# Tuning a minibinder against a Bacteroidales lipid-binding hydrolase

Target, a lipid-binding hydrolase from Bacteroidales (possibly a single domain of it): MKKYINYAILLIGMIFFNACSKEDIPMTSTVDVAGEWMVTVDVVDGDKVYEDPFGYGQLMWITYNTSANNGTEIWVDDLKSFWETKVKVPCNVADRTFGSATPVQNAYYDCQVTVSDGKITPGGTVTPSGMPADKFECYVTYSDDEDGYTYYVHGYRRTGFVADE

Starting minibinder: MKYKIPELSQKGKRRVIKIEIGEDEYVFLMVKKKKDENGKEYLEIRAQKFYKKDDTYKPEPVKYVKNVPLDEQPSLAKNALELVEKLLQ

Here is the predicted structure of the unmutated complex.
């Protein structure tokens, strides 16, 4: 009886700790939507799309947990590479989606930013070196953009492979 | 129709004028304030022509870029913005 009680305690502990452990966090965390992304910024103007019209090339954007770390919101941060963007947006970790139609306050400076149709697609693209990688994409608008463009931000999860940077 | 003269951005934001130069041929004329590796501010003036391929407008490989240091050539930066307006006529 003592041997089987020890196994039951371990099993119960695995159930509870798996429910509360970091291995169970994927249901309530941003780990599947968090990362470092090598992206290109295209301009959408009505029904026309212009690839990287400003010649920025590949930029690094990041997504990461908020201080609340509750799996329902995520930071989107361009590292000041494009528009000095740092915004907190809704996310759905199970669907790997983020953003909404609701403008949010930029943390870097005073403007309203809309991040919409954010999506991470596991294995959804191929890097320049030919490696399968998770795809990152979203649409962004800025309240201080006098041109009124939508920016299509898209790319792949950073692999750390030098040829893909 | 005339384009407005773009305003200079104080935080590296750009001003963009999209020019249709023919059927499915566009030029983006951009003016942006940037900093060099030493923190010196300059005005980047860029013209990028686009052509249509596969339902998307792709940049031509050759592009025009002019960099105007703001502390050394403030009048040139102003004149460049005014020239942008003339190019739209």

Plausible as they may look, all the structures and binding effects here were computed, not measured.

## 1. Arg15Lys

The first candidate exchanged one positive side chain for another in the binder's first strand. The starting design could not be placed reliably on the target, so Arg15 had no known partners. After Arg15Lys, the binder was predicted to hold on more loosely. Its placement was also uncertain, leaving no contacts to explain why.

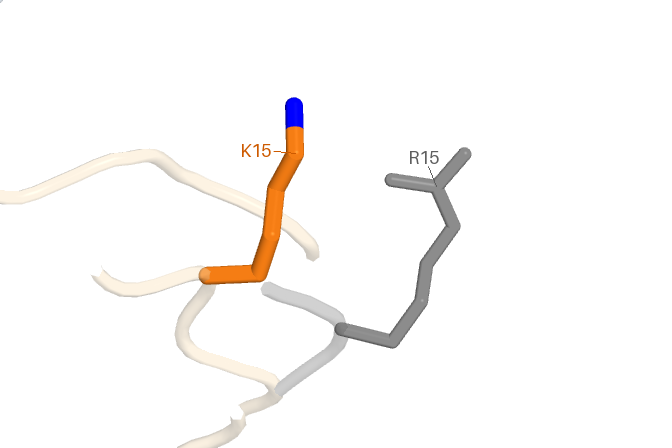
Arg15Lys, with the old side chain in gray and the new one in orange; target residues, blue in the close-ups, are too distant to appear here. Only one of the repeated predictions is pictured each time, with dashes for its possible hydrogen bonds; the text counts only contacts that most of the models share.

## 2. Lys58Arg

Lys58, in the binder's fourth strand, likewise had no assignable contacts. The modelled interaction suffered with arginine there. Keeping the positive charge on a broader group produced no dependable binding mode, and the starting design remained the working design.

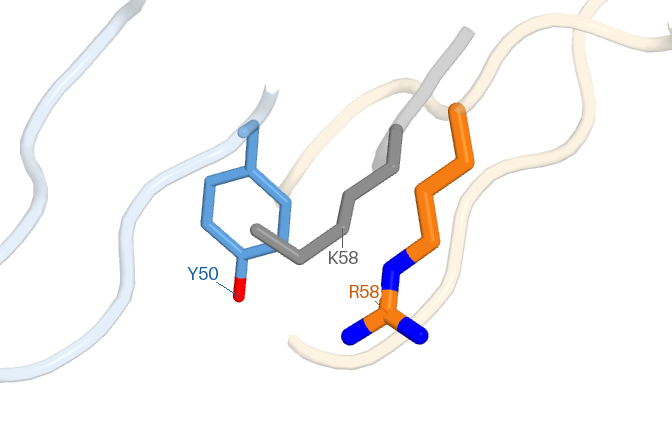
Lys58Arg beside target Tyr50.

## 3. Lys58Tyr

This substitution replaced the same lysine with an uncharged aromatic ring. The binder bearing Lys58Tyr was expected to stick worse than the working design. Its position on the target stayed unresolved, so the cause was unclear.

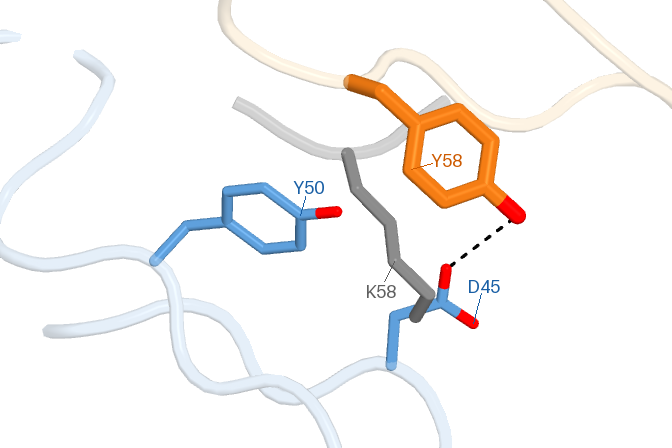
Lys58Tyr with target Asp45 and Tyr50.

## 4. Phe28Ser

Phe28, in the binder's second strand and without established partners, became a small, polar serine. The computed hold on the target loosened. Losing hydrophobic surface may have mattered, but there was no trustworthy complex in which to check.

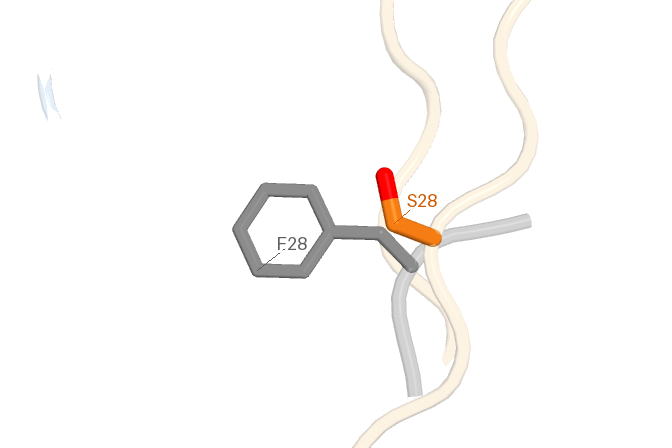
Phe28Ser, with no target residue near enough to draw.

## 5. Lys13Ile

A branched hydrophobic side chain replaced Lys13, a binder loop residue whose contacts were also unknown. The predicted interaction suffered, and the binder still had no settled place on the target.

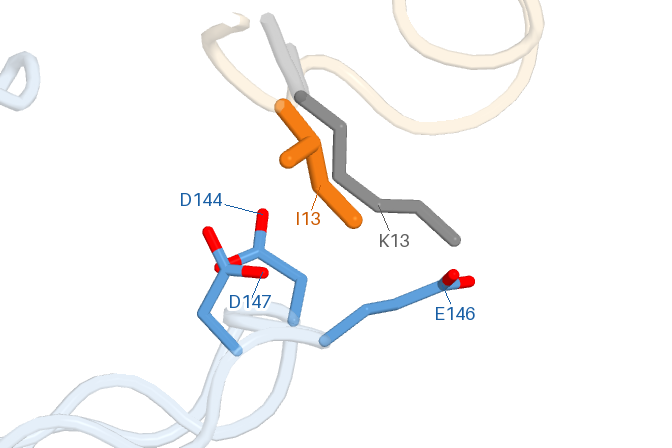
Lys13Ile near target Asp144, Glu146 and Asp147.

## 6. Phe28Gln

This candidate returned to the binder's Phe28 with glutamine, which is polar like serine but longer. It was predicted to stick worse than the working design. Docking remained uncertain, though both results would fit a preference for a hydrophobic side chain here.

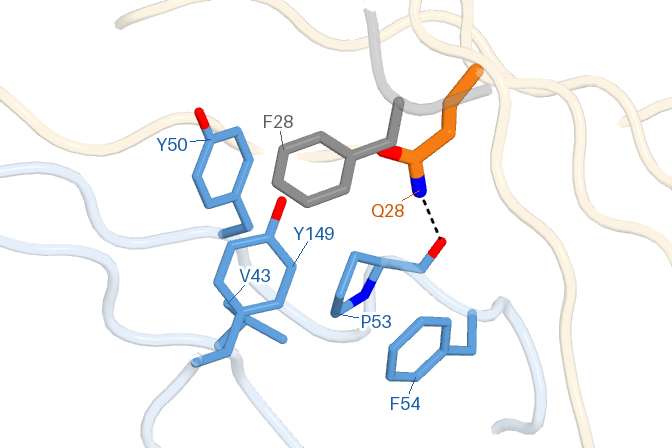
Phe28Gln among target Val43, Tyr50, Pro53, Phe54 and Tyr149.

## 7. Thr56Tyr

The binder's Thr56, a fourth-strand residue with no defined partners yet, became a much larger tyrosine. The binder was then expected to hold on more loosely. No reliable arrangement emerged to show why.

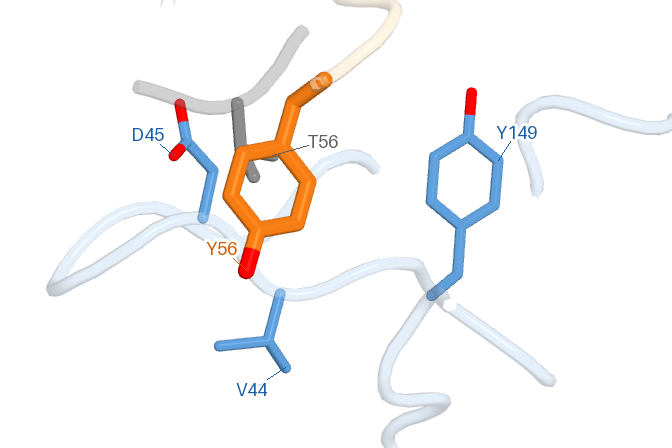
Thr56Tyr with target Val44, Asp45 and Tyr149.

## 8. Phe50Asn

In the binder's third strand, Phe50, also without known contacts, gave way to a small polar amide. The predicted interaction benefited, and Phe50Asn entered the working design.

The binder now had a credible position on the target. Its Asn50 rested against target Tyr50 and Pro53 and hydrogen-bonded to the backbone of target Glu51. An amide can pair with exposed backbone where a phenyl ring cannot, and its compact size probably helped it fit.

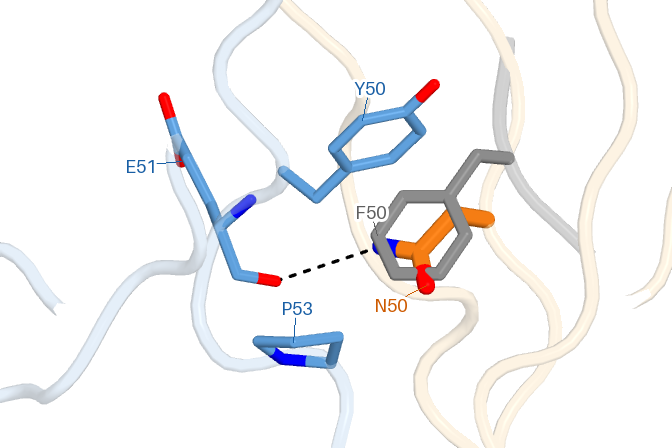
Phe50Asn with target Tyr50, Glu51 and Pro53.

## 9. Lys18Gln

Lys18, in the binder's first strand, formed a salt bridge with target Asp45 and lay against target Tyr50. The binder bearing a neutral glutamine there was predicted to stick worse than the working design. It could no longer be placed with confidence, which suggested that the charge pair helped anchor the complex. Lysine stayed.

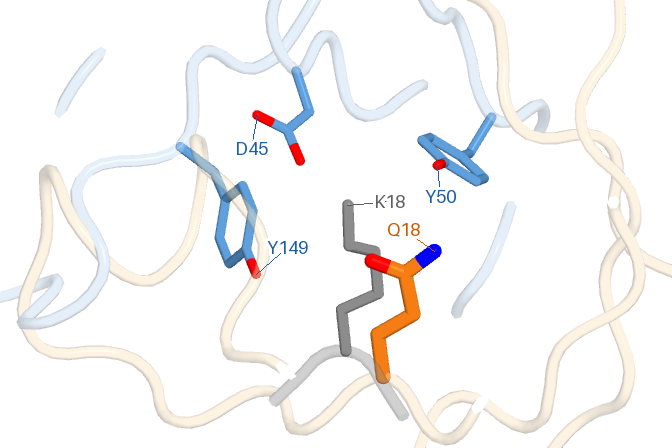
Lys18Gln with target Asp45, Tyr50 and Tyr149.

## 10. Lys63Thr

The binder's loop residue Lys63 touched target Gly55 and hydrogen-bonded to its backbone. After Lys63Thr, the modelled hold was far tighter, and the substitution was carried forward.

Thr63 only grazed target Phe54 and Gly55. Elsewhere, binder Asn50 lost contact with target Tyr50, and binder Tyr57 stopped resting against target Val49. These losses did not explain the gain, although a shorter side chain may have let the binder settle more comfortably.

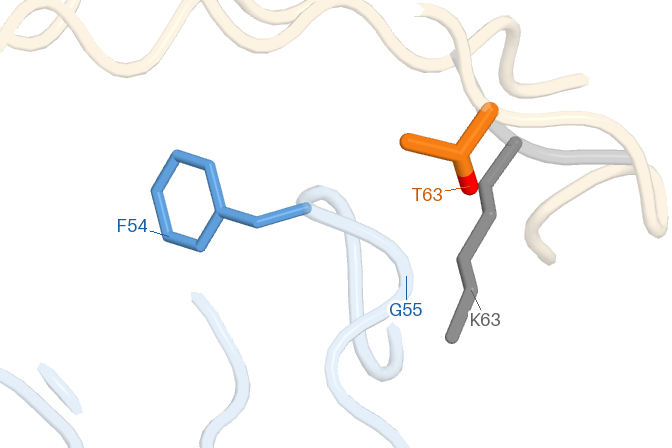
Lys63Thr beside target Phe54 and Gly55.

## 11. Gln48Thr

Gln48, in the binder's third strand, lay across the target loop residues Pro53, Phe54 and Gly55. With threonine in its place, the computed interaction benefited greatly. Gln48Thr joined Phe50Asn and Lys63Thr in the working design.

Thr48 kept the contact with target Phe54 and added a hydrogen bond to its backbone, while binder Pro59 lost touch with target Glu51. Threonine suits strands and holds its hydroxyl close to the main chain, so a well-positioned bond may have been worth more than glutamine's wider reach.

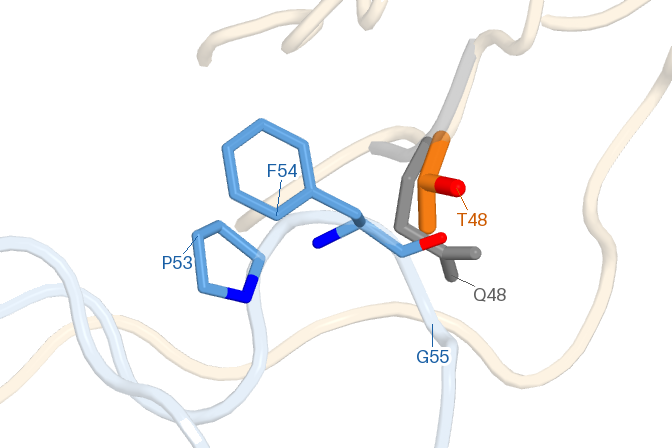
Gln48Thr against target Pro53, Phe54 and Gly55.

## 12. Asn50Glu

By now, the binder's Asn50 touched target Pro53 and hydrogen-bonded to its backbone. The binder bearing Asn50Glu was expected to stick worse than the working design.

Glu50 contacted target Tyr50 and Pro53 and bonded to the Glu51 backbone instead. Some packing appeared elsewhere, but binder Phe28 lost target Phe54, and binder Thr48 and Lys32 lost their bonds to the backbones of target Phe54 and Phe82, respectively. The longer side chain probably shifted the fit, and its negative charge may have sat poorly near target Glu51 and Asp52.

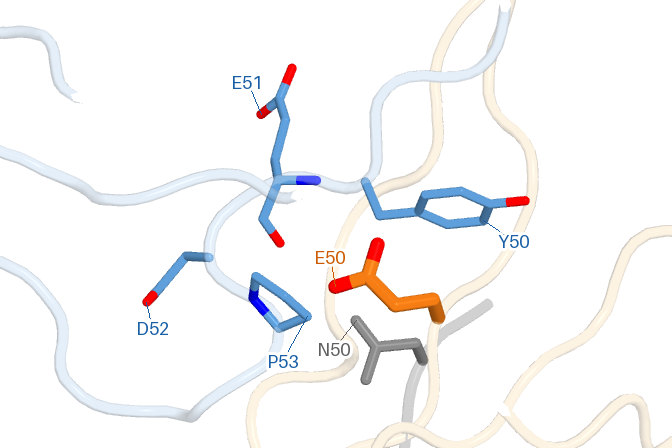
Asn50Glu with target Tyr50, Glu51, Asp52 and Pro53.

## 13. Thr56Ser

The binder's Thr56 now sat against target Val49 and Glu51, hydrogen-bonding to the latter. After Thr56Ser, the binder was predicted to hold on about as tightly as before. Serine preserved these contacts, suggesting that a small side chain with a hydroxyl was enough and the methyl group added little. The working design kept threonine.

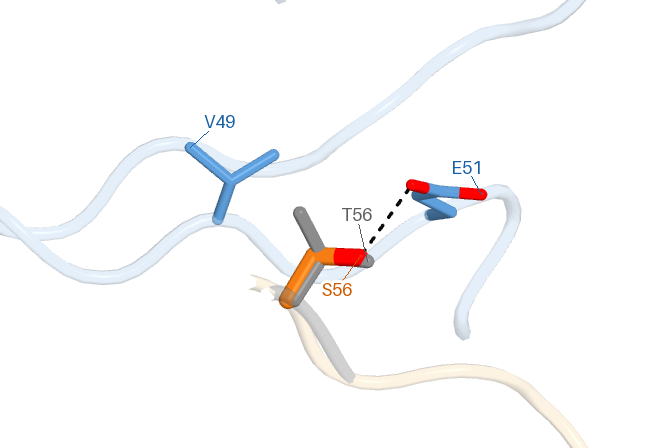
Thr56Ser beside target Val49 and Glu51.

## 14. Met30Glu

Met30, in the binder's second strand, nestled against an aromatic cluster of target Phe54, Phe82 and Trp83. With glutamate there, the modelled interaction suffered badly.

Glu30 still touched target Phe54 and hydrogen-bonded to target Tyr56, but it left Phe82 and Trp83. Binder Arg14 also moved to target Phe82, giving up its links to Trp83, Glu84 and Tyr109. A flexible, nonpolar methionine can mold itself to aromatic rings, whereas a carboxylate probably paid heavily for shedding water among them.

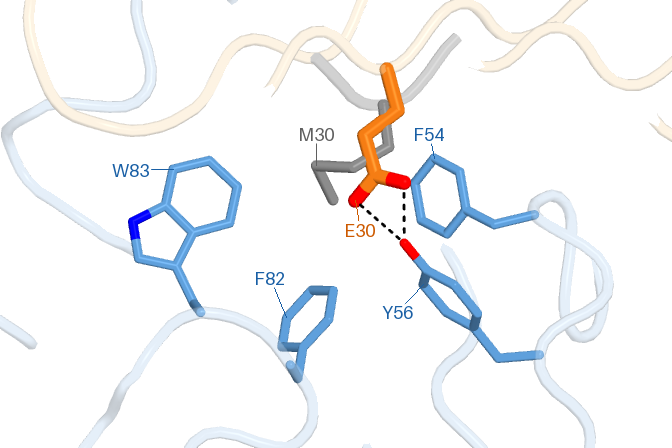
Met30Glu with target Phe54, Tyr56, Phe82 and Trp83.

## 15. Arg14Asn

The binder's first-strand Arg14 lay against target Trp83 and Tyr109, hydrogen-bonded to the Trp83 backbone and to Tyr109, and formed a salt bridge with target Glu84. The binder bearing Arg14Asn was predicted to stick about as well as the working design, which stayed unchanged.

Asn14 kept the hydrogen bonds and the packing against target Trp83 but lost the salt bridge. The charge pair therefore seemed dispensable, perhaps because the remaining bonds did most of the work.

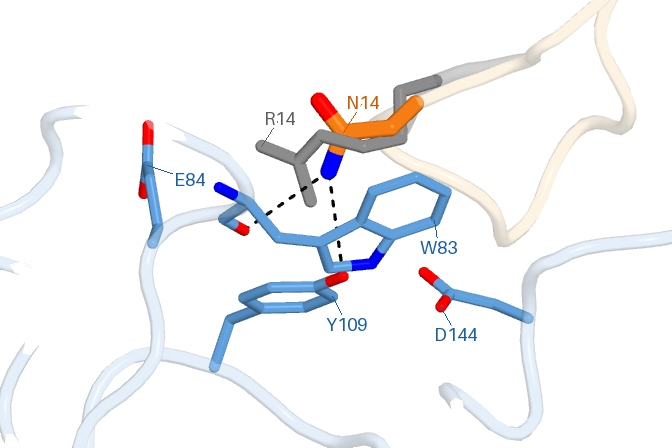
Arg14Asn with target Trp83, Glu84, Tyr109 and Asp144.

## 16. Asn50Tyr

This candidate put a tyrosine in place of the binder's Asn50, the residue bonded to the backbone of target Pro53. The expected hold became far looser.

The new ring touched target Tyr50, Glu51 and Pro53, with hydrogen bonds to the Glu51 and Asp52 backbones. However, binder Phe28 lost target Phe54, binder Met30 lost target Phe82, and binder Thr48 lost its backbone bond. Bulk here apparently pried the neighbors away, consistent with asparagine also outperforming phenylalanine and glutamate.

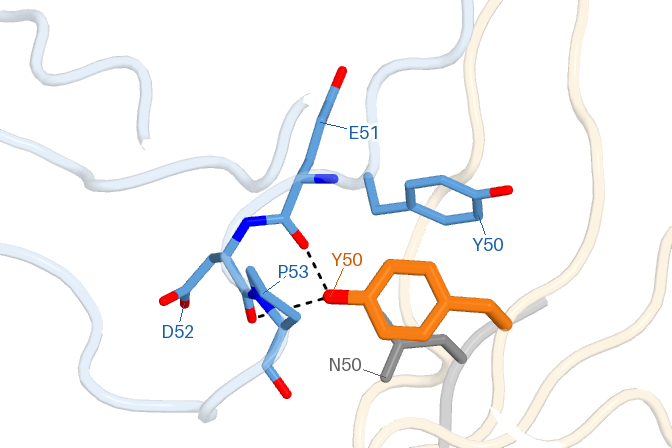
Asn50Tyr with target Tyr50, Glu51, Asp52 and Pro53.

## 17. Arg46Tyr

Arg46, in the binder's third strand, hydrogen-bonded to the backbones of target Phe54 and Gly55 and leaned on target Tyr56. The predicted interaction suffered severely with Arg46Tyr.

Tyrosine merely brushed target Phe54 and Tyr56. Binder Arg14 traded its bonds to target Trp83, Glu84 and Tyr109 for a salt bridge with Asp145, and binder Ser9 bonded to target Glu146. Arginine can offer hydrogen bonds to neighboring carbonyls at once, and losing that clasp probably let the binder slip.

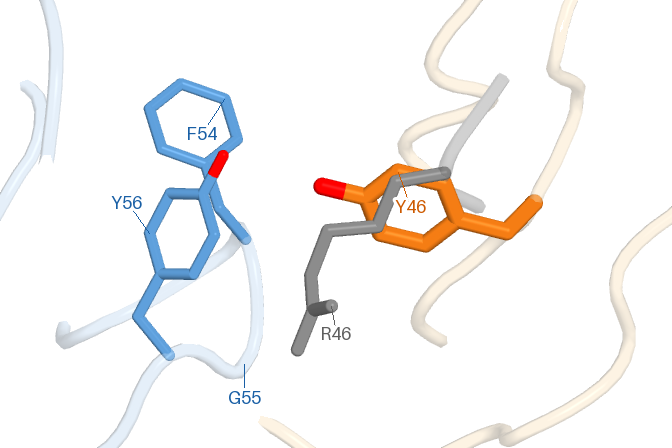
Arg46Tyr beside target Phe54, Gly55 and Tyr56.

## 18. Tyr57Phe

Tyr57, in the binder's fourth strand, rested against target Lys48 and Tyr50 while its backbone paired with target Val49 and Glu51. The binder bearing Tyr57Phe was computed to stick about as well as the working design. All those contacts survived, so the hydroxyl appeared unnecessary. Tyrosine was retained.

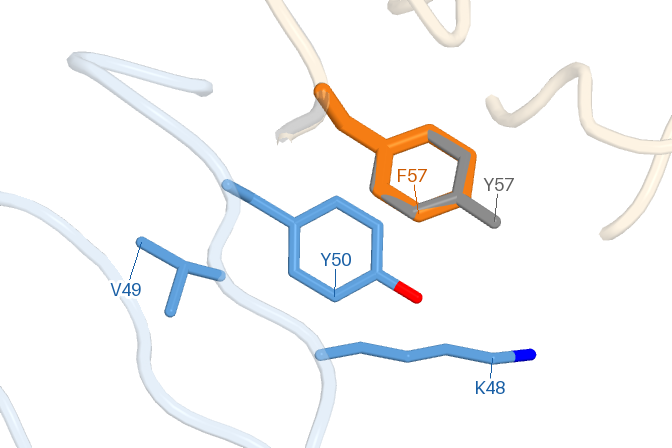
Tyr57Phe with target Lys48, Val49 and Tyr50.

## The resulting design

The best design overall carried Gln48Thr, Phe50Asn and Lys63Thr. It had a confidently modelled interface and was predicted to bind far better than the starting design.

Final sequence: MKYKIPELSQKGKRRVIKIEIGEDEYVFLMVKKKKDENGKEYLEIRATKNYKKDDTYKPEPVTYVKNVPLDEQPSLAKNALELVEKLLQ

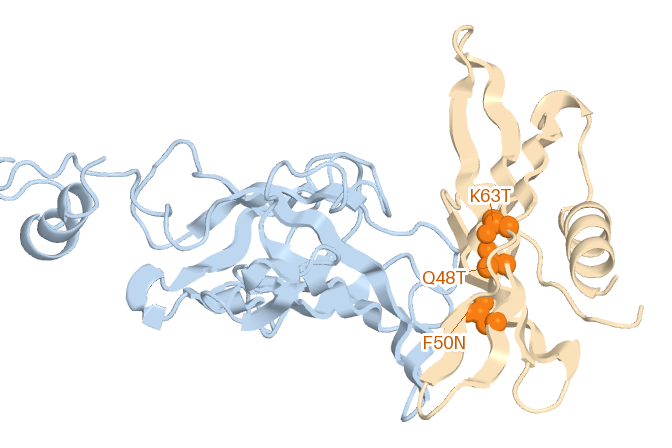
The final complex, with the target in pale blue, the binder in pale orange and the substituted side chains as orange spheres.

## What this target wants from a binder

The predictions favor hydrophobic side chains over the target's aromatic patch at Phe54, Phe82 and Trp83. Binder Met30 covered it, with Val16 and Phe28 also reaching Phe54. Avoid a negative charge at binder position 30 and probably polar residues at 28, though the latter were tested before the binder had a reliable placement.

Along the target's Pro53 to Gly55 loop, the models favor hydrogen bonds to backbone: a long arginine at binder position 46, a compact threonine at 48 and a small, neutral asparagine at 50. Avoid tyrosine at 46 and bulky or acidic residues at 50, where added contacts came at the neighbors' expense. Binder position 63 did better with threonine than lysine, for reasons that stayed unclear.

The binder's fourth strand paired with the target's Val49 to Glu51 strand. There the predictions accept threonine or serine at binder position 56 and tyrosine or phenylalanine at 57.

Around the rim, they favor positive residues facing the target's acids, most clearly binder Lys18 opposite Asp45. Binder Lys13, Arg15 and Lys58 also formed salt bridges in the final model, although their replacements were only tried early on. At binder position 14, hydrogen bonds to target Trp83 and Tyr109 appeared to be enough, with or without the charge.